Mutating a nanobody against an Actinopolymorpha inhibitor of cysteine peptidase

The target is the inhibitor of cysteine peptidase from Actinopolymorpha, or possibly one domain of it: MDAIAEIVVTKTGTSTIAAVGDEILVQLPENATTGYQWRVERVSGPLEVVSSELALPGAGTGAAPIPGAGGQRLVRLAVVAPGLGAAELVLSRSWETSSLERFEVEVRARPTDS

The starting nanobody, numbered sequentially along its chain, is: DVQLQASGGGSVQAGGSLRLSCVASQNIFDFSILGWYRQVPGSQRERVALIYKDYINYAGSVEGRFTISRDNAKNSIYLQMNNLKPEDSAVYYCRAQLLTAYWGQGTQVTVSS

Folding the sequences together gives this model.
Amino acid sequence: MDAIAEIVVTKTGTSTIAAVGDEILVQLPENATTGYQWRVERVSGPLEVVSSELALPGAGTGAAPIPGAGGQRLVRLAVVAPGLGAAELVLSRSWETSSLERFEVEVRARPTDS
Amino acid sequence: DVQLQASGGGSVQAGGSLRLSCVASQNIFDFSILGWYRQVPGSQRERVALIYKDYINYAGSVEGRFTISRDNAKNSIYLQMNNLKPEDSAVYYCRAQLLTAYWGQGTQVTVSS
């Protein structure tokens, strides 16, 4: 019934427009063997953090896993109201205070037209 | 840090009503995304109701039967659950998200047929 548009974002500094009810899917490369993980550092505005999952390539192909290919971190943010939202993610190890990389996205959520 | 305490669960017959309450230890509700979620064993938590500023969202399965509300003066949110069905049986959790998310411990709701 309801069509939830999925807006994929992979480039830091992206500013995008969304409607209430849309979902922002942040996709970032992540190699779990390094101990570095993307983590949501902070989120502001009308963006509900729905999930953060690591998707791995190559499952079920019958071939050996692709060494060094890594996976994709999938962070889903639901747009729950109009307004300006932002998310900041950091690539870091859980036992370290410094981060290797940062990712930022801005979302301008527009009202649903009547 | 910030603690959320949910209460008001219990056992009721189908068609009955319950009112859940969730109290925050600090006044963090302005500009927070506030919500109720539920979970049955073996499943992921699902959003039931959510309020942000003047905007309210409900899961389709509860719309018309459940009402979320808040009282900022009491640092509280509520979930009024009417016409309860056995499939509403779950542990209900409150959540507040400002910059990070805070969860309550949960309160059991059991609806018998």

Every structure here, and every effect on binding, is a computational prediction rather than a measurement.

1. Is the Y52H/L98I/L99F variant worth pursuing for binding? No, it is predicted to bind far worse than the start. The binder's Y52, in CDR2, ordinarily lies against the target's loop residues G45, P46 and A81. In CDR3, L98 grazes the target's V43 and L99 forms a backbone-to-backbone hydrogen bond with it. A smaller, more polar histidine may cover the loops poorly, but the variant cannot be placed reliably, and no single mutation can be blamed.

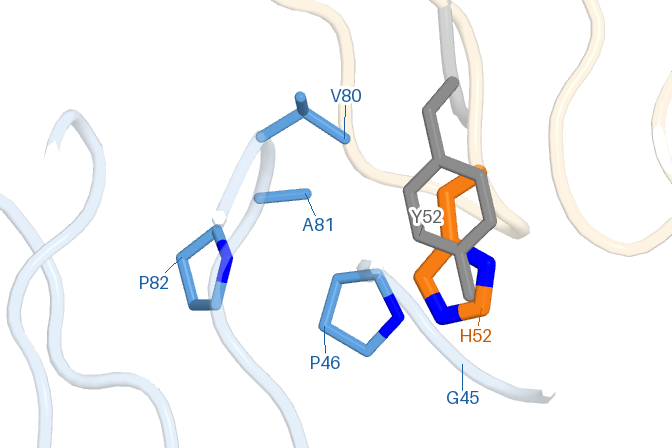
Y52H beside the target's G45, P46 and A81, with the old side chain gray, the new one orange and target residues blue. Throughout, dashed lines are the polar contacts of just the one model drawn; a bond that most other predictions lack is treated as absent in the text.

2. Would you call Y55F/L99P/T100N a gain or a loss for binding? Seemingly a large loss, as modelled. The binder's Y55, in CDR2, rests on the target's A81 and P82, while T100, in CDR3, has no lasting contact. Phenylalanine keeps the ring at 55, but proline at 99 has no backbone NH and could upset the bond to the target's V43. With no dependable pose to inspect, that remains an inference.

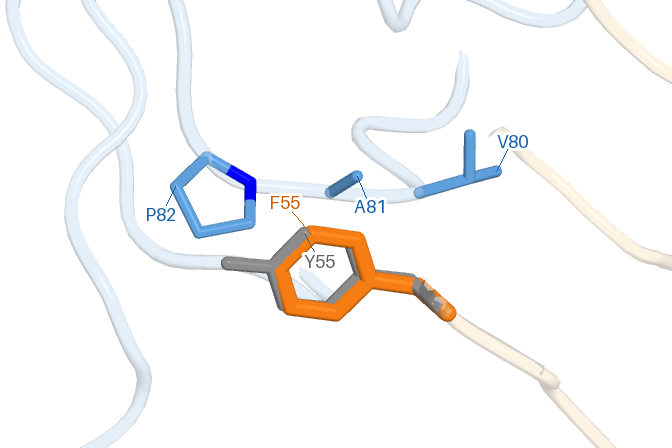
Y55F with the target's V80, A81 and P82.

3. Does L50H/Y52F/N57Y retain, exceed or fall short of the binding of the running best, still the starting design? It is predicted to fall far short. All these positions lie in CDR2, where L50 leans on the target's E48 and V80, and N57 brushes V80. A polar ring at 50 and a bulky one at 57 might crowd that valine, while Y52F removes a hydroxyl nearby. The variant's placement is too uncertain to separate these effects.

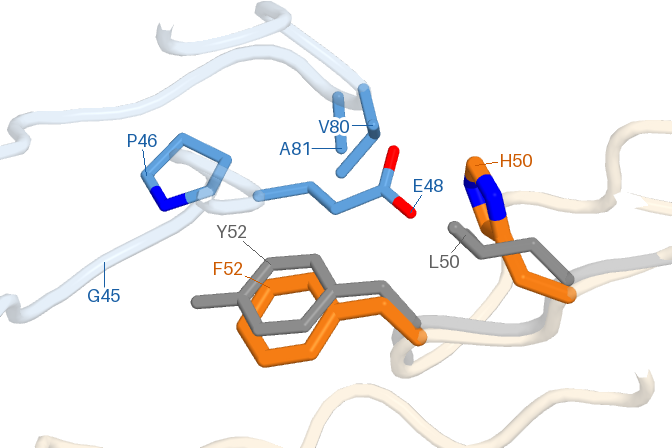
Y52F and L50H, laid onto the earlier design's pose, near the target's P46, E48 and V80.

4. Which word fits the binding of N57P/L99N, stronger or weaker? Weaker, and by a wide predicted margin. The mutations touch separate parts of the site, with the binder's N57 beside the target's V80 and its L99 bonded to V43. Proline restricts the CDR2 backbone, and asparagine makes a greasy CDR3 position polar. No convincing complex emerges, so this variant alone cannot say which matters.

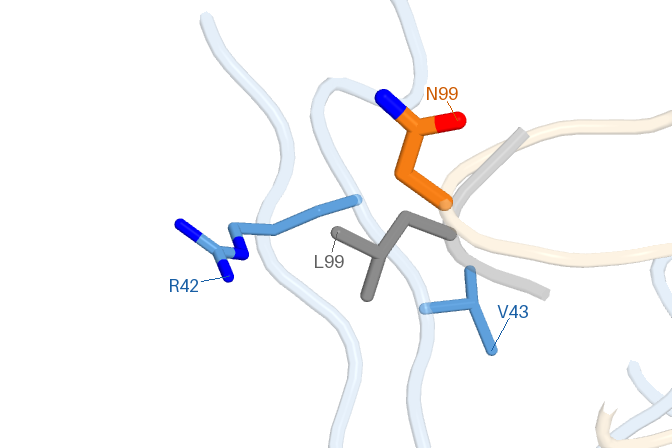
L99N, laid onto the earlier design's pose, by the target's R42 and V43.

5. Does D30L/L99N improve complementarity with the target? No, predicted binding is about unchanged, and the starting design stays. The binder's position 30, in CDR1, makes no regular contact as either residue. N99 gives up the backbone bond to the target's V43 and settles against R42, perhaps an even trade. Asparagine can thus be accommodated at 99, which casts suspicion on N57P, or on the pairing, in the previous variant.

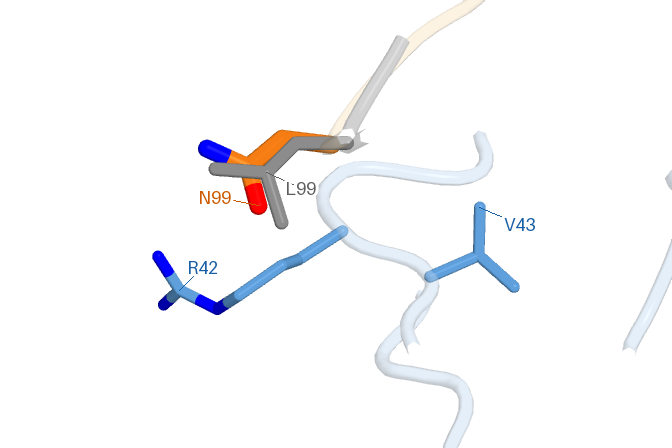
L99N with the target's R42 and V43.

6. Is L50V/Y55T worth pursuing for binding? No, it is expected to bind far worse. Both mutations put short, branched side chains into CDR2, where the binder's L50 reaches the target's E48 and V80, and Y55 covers A81 and P82. The replacements probably leave too much of this largely nonpolar patch uncovered, although no trustworthy pose shows it.

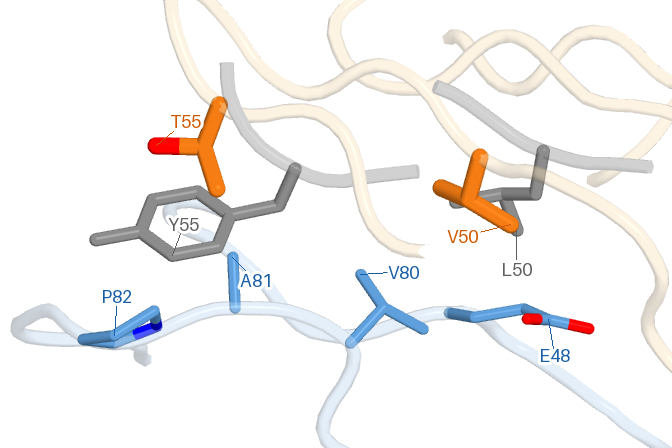
Y55T and L50V near the target's E48, V80, A81 and P82.

7. Is Y55L/L99I a gain or a loss for binding? A large loss, the prediction suggests, and the binder finds no well-defined position. Leucine is hydrophobic but lacks the flat face that the binder's Y55 offers the target's A81 and P82. Isoleucine branches close to the backbone that position 99 uses to bond with the target's V43. Either change of shape could be responsible.

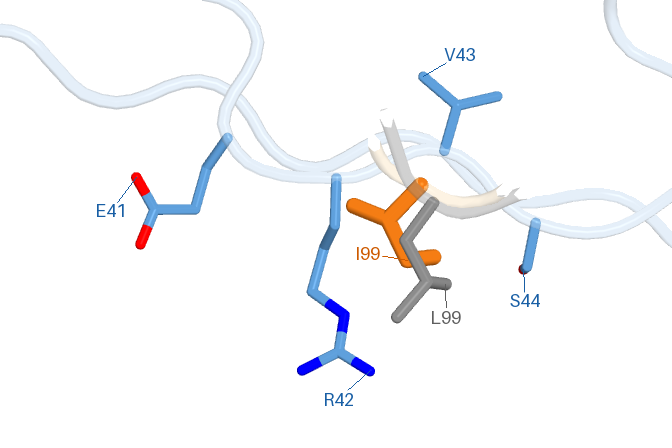
L99I, laid onto the earlier design's pose, beside the target's E41 to S44.

8. Does F29D/L98S/L99N retain, exceed or fall short of the binding of the running best? It exceeds it in the prediction and becomes the new running best. Where the binder's L99 bonded only to the target's V43, N99 hydrogen-bonds to the backbone of both E41 and V43 and lies against E41 and R42. A small amide plausibly suits this strand's exposed backbone. S98 still just grazes V43, and position 29, in CDR1, remains out of contact. The binder's Y37 and R95 gain packing against the target's E48, while its I33 loses P46, L47 and V80. Since L99N brought no gain in variant 5, the credit belongs to the combination.

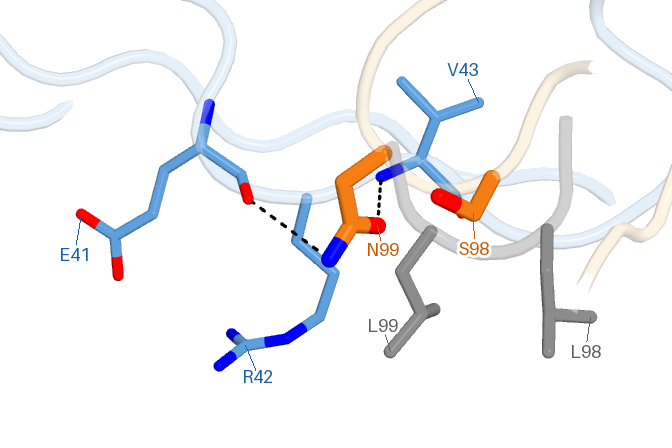
L99N and L98S with the target's E41, R42 and V43.

9. Is the binding of N57P/T100L/A101V stronger or weaker? It is computed to be weaker. The binder's P57 brushes the target's V80 much as asparagine did, and L100 has no more contact than threonine. V101, in CDR3, newly nestles against the target's V49, but the binder's Y37 loses its packing with E48. These small shifts do not clearly explain the decline, though they show that proline at 57 need not abolish the pose.

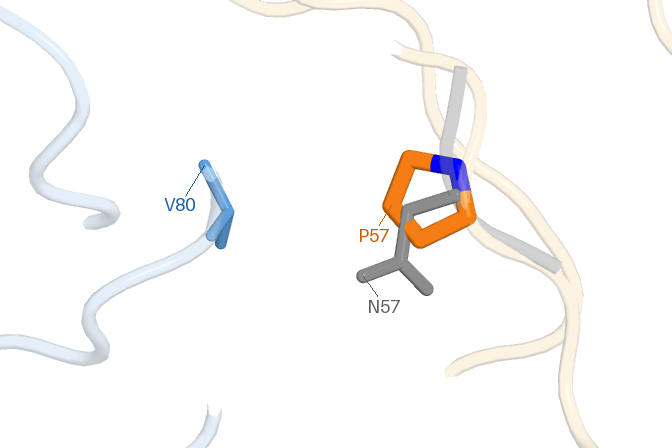
N57P next to the target's V80.

10. Does I33P/N57D/R95Y improve complementarity with the target? No, modelled binding becomes far worse, and the arrangement of the partners is unresolved. In the running best, CDR3's R95 forms a salt bridge with the target's E48 and a hydrogen bond to the V49 backbone, while CDR1's I33 also leans on E48. Tyrosine cannot supply that positive charge, and aspartate at 57 adds a negative one. Losing the bridge is a likely cause, though proline at 33 may contribute.

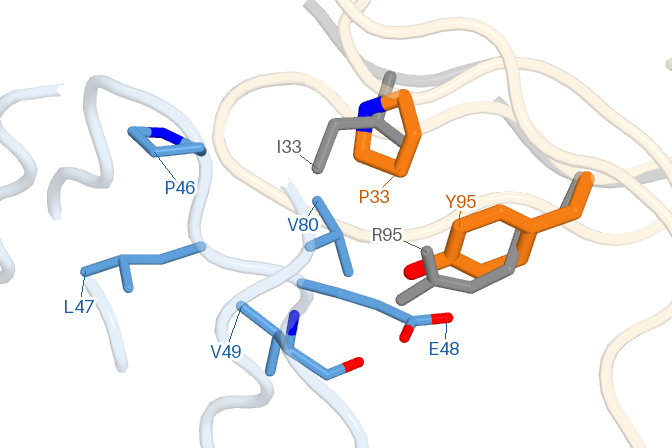
I33P and R95Y, laid onto the earlier design's pose, around the target's L47, E48 and V49.

11. Is I33M/N57I/R95V worth pursuing for binding? No, the forecast is for far worse binding, with no settled pose. Methionine keeps the binder's position 33 hydrophobic, and isoleucine at 57 seems reasonable company for the target's V80. Valine at 95, however, can neither pair with the target's E48 nor offer a side-chain hydrogen bond to V49. This again points toward the arginine without isolating it.

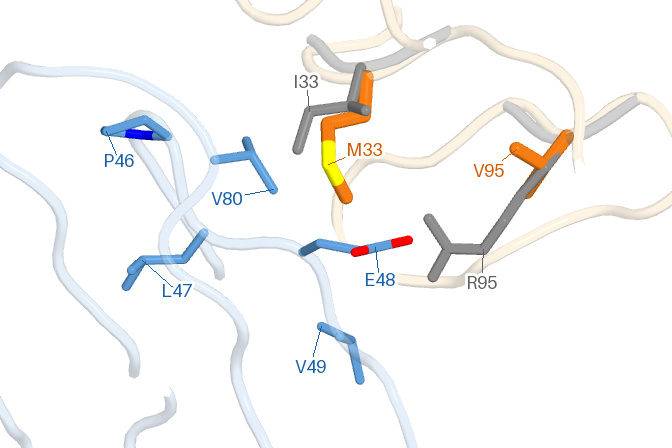
I33M and R95V, laid onto the earlier design's pose, near the target's P46, E48 and V49.

12. Would you call K53Q/A101V a gain or a loss for binding? Seemingly a gain, by computation, and both mutations are carried into the running best. Position 53, in CDR2, loses a positive charge but has no consistent contact before or after. The binder's V101 lightly touches the target's V49, which alanine did not, while its Y37 loses packing with E48. The contacts explain little here, and A101V also appeared in the weaker variant 9, so neither mutation can claim the gain alone.

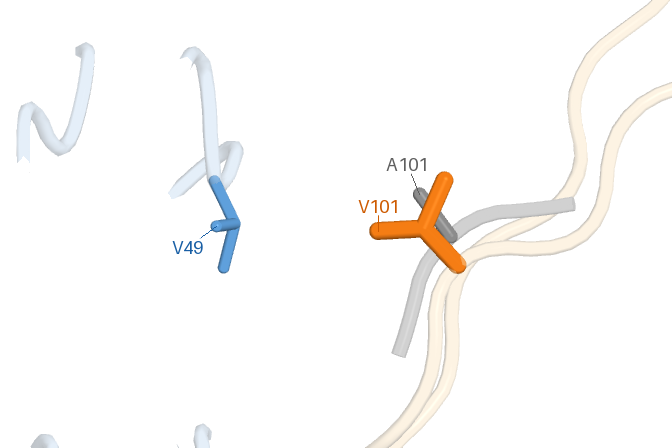
A101V beside the target's V49.

13. Does Y52F/Y55N retain, exceed or fall short of the binding of the running best? It falls far short in the model. The binder's F52 keeps tyrosine's contacts with the target's G45, P46 and A81. N55, however, reaches only A81 and loses P82, and the binder's L50 comes away from V80. Aromatic rings stack well against proline, so the missing ring at 55 is the more visible suspect, though the hydroxyl at 52 may also matter.

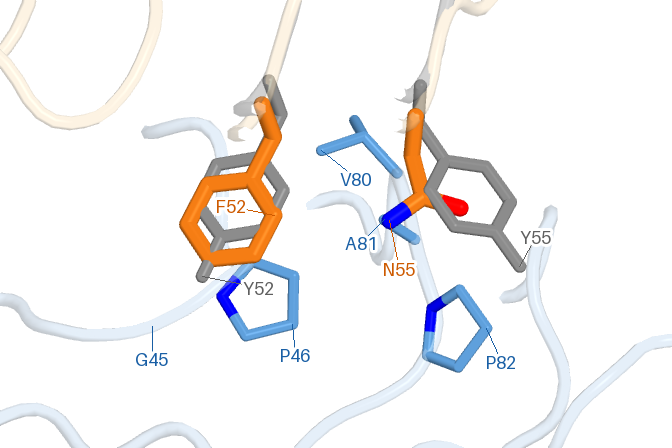
Y52F and Y55N against the target's G45, P46, A81 and P82.

14. Which word fits the binding of L50A/Y52L/Y55H, stronger or weaker? Much weaker, according to the prediction. The binder's L50, Y52 and Y55 together cover the target's G45, P46, V80, A81 and P82, and each is replaced by something smaller. These loop residues have little side-chain polarity, so their grip presumably depends on broad nonpolar contact. The variant yields no credible pose in which to check this.

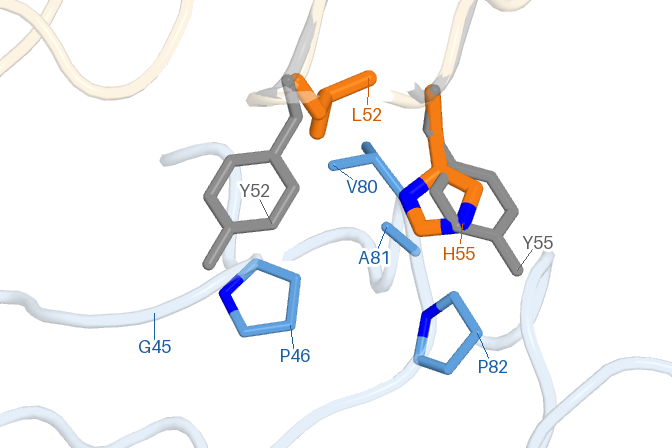
Y52L and Y55H, laid onto the earlier design's pose, by the target's P46, A81 and P82.

15. Does I28L/T100V improve complementarity with the target? No, predicted binding worsens. Neither the binder's position 28, in CDR1, nor its position 100 holds a contact before or after, and V101 actually gains packing against the target's V49. The contacts do not account for the loss. An indirect effect on the shape of the binder's loops is possible.

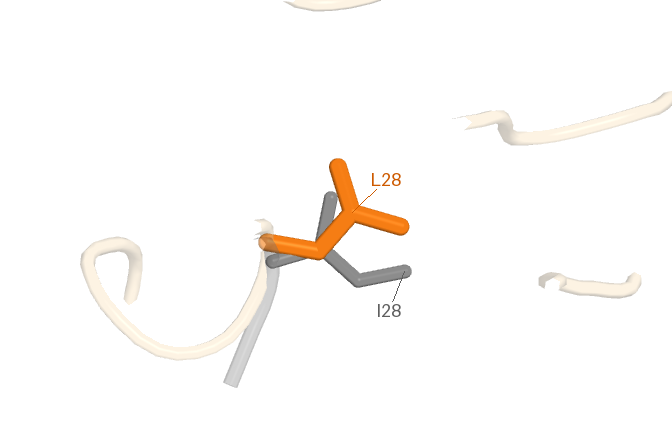
I28L, with no target residue close enough to be drawn.

16. Is L50T/Y52L worth pursuing for binding? No, it is predicted to bind far worse, and its position on the target is uncertain. Threonine is shorter and more polar than the leucine that meets the target's V80, and leucine at 52 removes the ring from G45, P46 and A81. With the binder's Y55 intact, the result suggests that this tyrosine cannot make up for changes to its CDR2 neighbours.

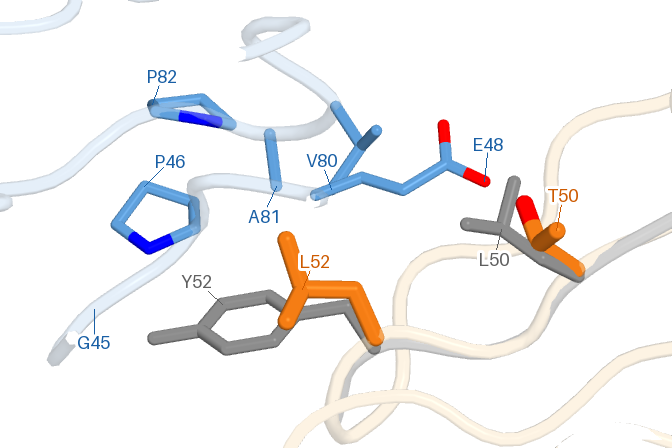
Y52L and L50T, laid onto the earlier design's pose, near the target's G45, P46, V80 and A81.

17. Is L50I/N99T a gain or a loss for binding? A large loss, as computed. The binder's I50 still meets the target's V80. In the running best, N99 rests on the target's R42 and bonds to the V43 backbone, whereas T99 merely skims E41, R42 and V43. The binder's Q97 also loses packing with the target's V49. New contacts from its I33 to the target's P46 and V80, and from its Y37 to E48, apparently cannot offset a looser CDR3, though isoleucine may share the blame.

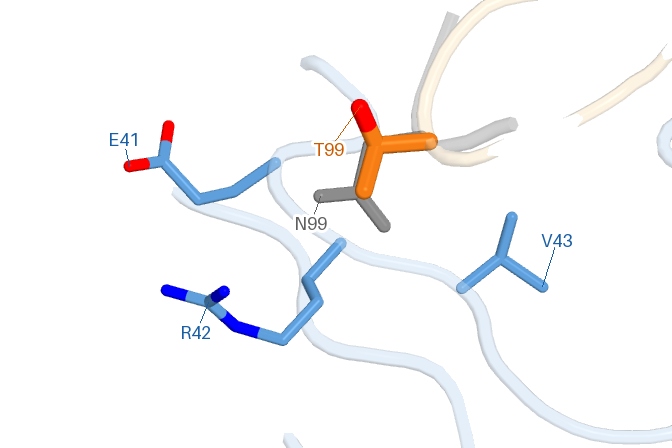
N99T with the target's E41, R42 and V43.

18. Does L50T/S98N/N99R retain, exceed or fall short of the binding of the running best? It is predicted to fall far short. The binder's T50 loses the target's V80 and only brushes E48, while N98 grazes V43 as serine did. R99 stays against the target's R42 but loses the bond to V43 and brings like charges together. A new hydrogen bond from the binder's N57 to the target's V80 backbone seems too little to repay these losses.

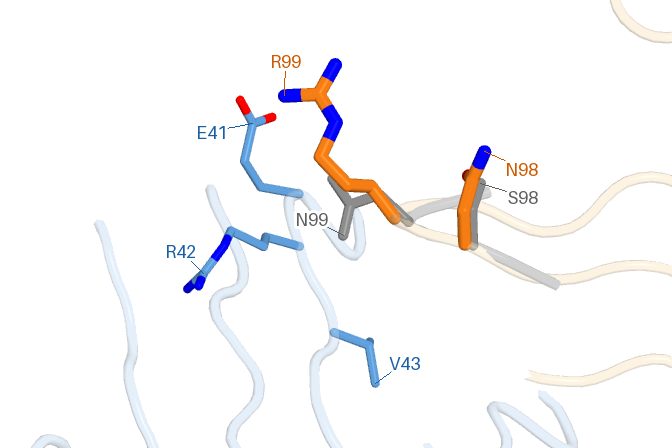
N99R and S98N beside the target's E41, R42 and V43.

The best design overall is variant 12, which carries F29D/K53Q/L98S/L99N/A101V. It is predicted to bind far better than the start, with moderate confidence in the modelled interface. Its sequence is: DVQLQASGGGSVQAGGSLRLSCVASQNIDDFSILGWYRQVPGSQRERVALIYQDYINYAGSVEGRFTISRDNAKNSIYLQMNNLKPEDSAVYYCRAQSNTVYWGQGTQVTVSS

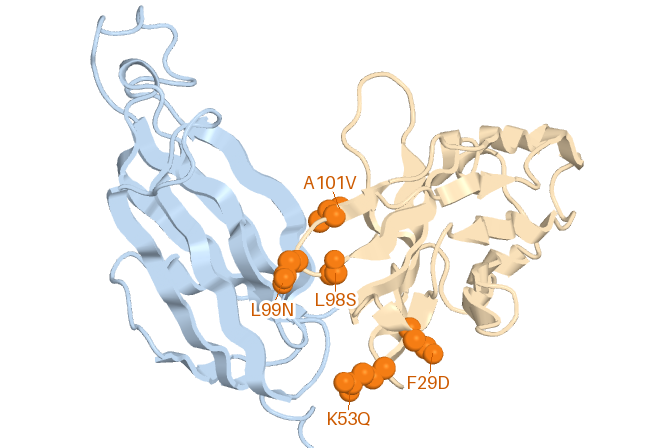
The whole final complex, with the target pale blue, the binder pale orange and side chains that differ from the start as orange spheres.

What, then, does this target want from a binder? Around the target's E48, the predictions favor positive and polar partners: salt bridges from the binder's R95 and framework R47, a hydrogen bond from framework Y37, and nonpolar support from I33. Along the target's strands they favor side chains that can bond to backbone, with the binder's Q97 reaching L47 and V49, R95 reaching V49, and a small amide at 99 reaching V43 while resting on R42. That asparagine helps only in combination, here with D29 and S98.

Over the target's loops, the predictions favor keeping the nonpolar cover of CDR2, with the binder's L50 on V80, Y52 on G45, P46 and A81, and Y55 on A81 and P82. They argue against shrinking those side chains, removing the charge at 95, or exchanging N99 for threonine or arginine. Even conservative swaps at 50, 52 and 55 appear only in much weaker variants. Because every variant combines mutations, these preferences are inferred from recurring patterns rather than established for any single residue.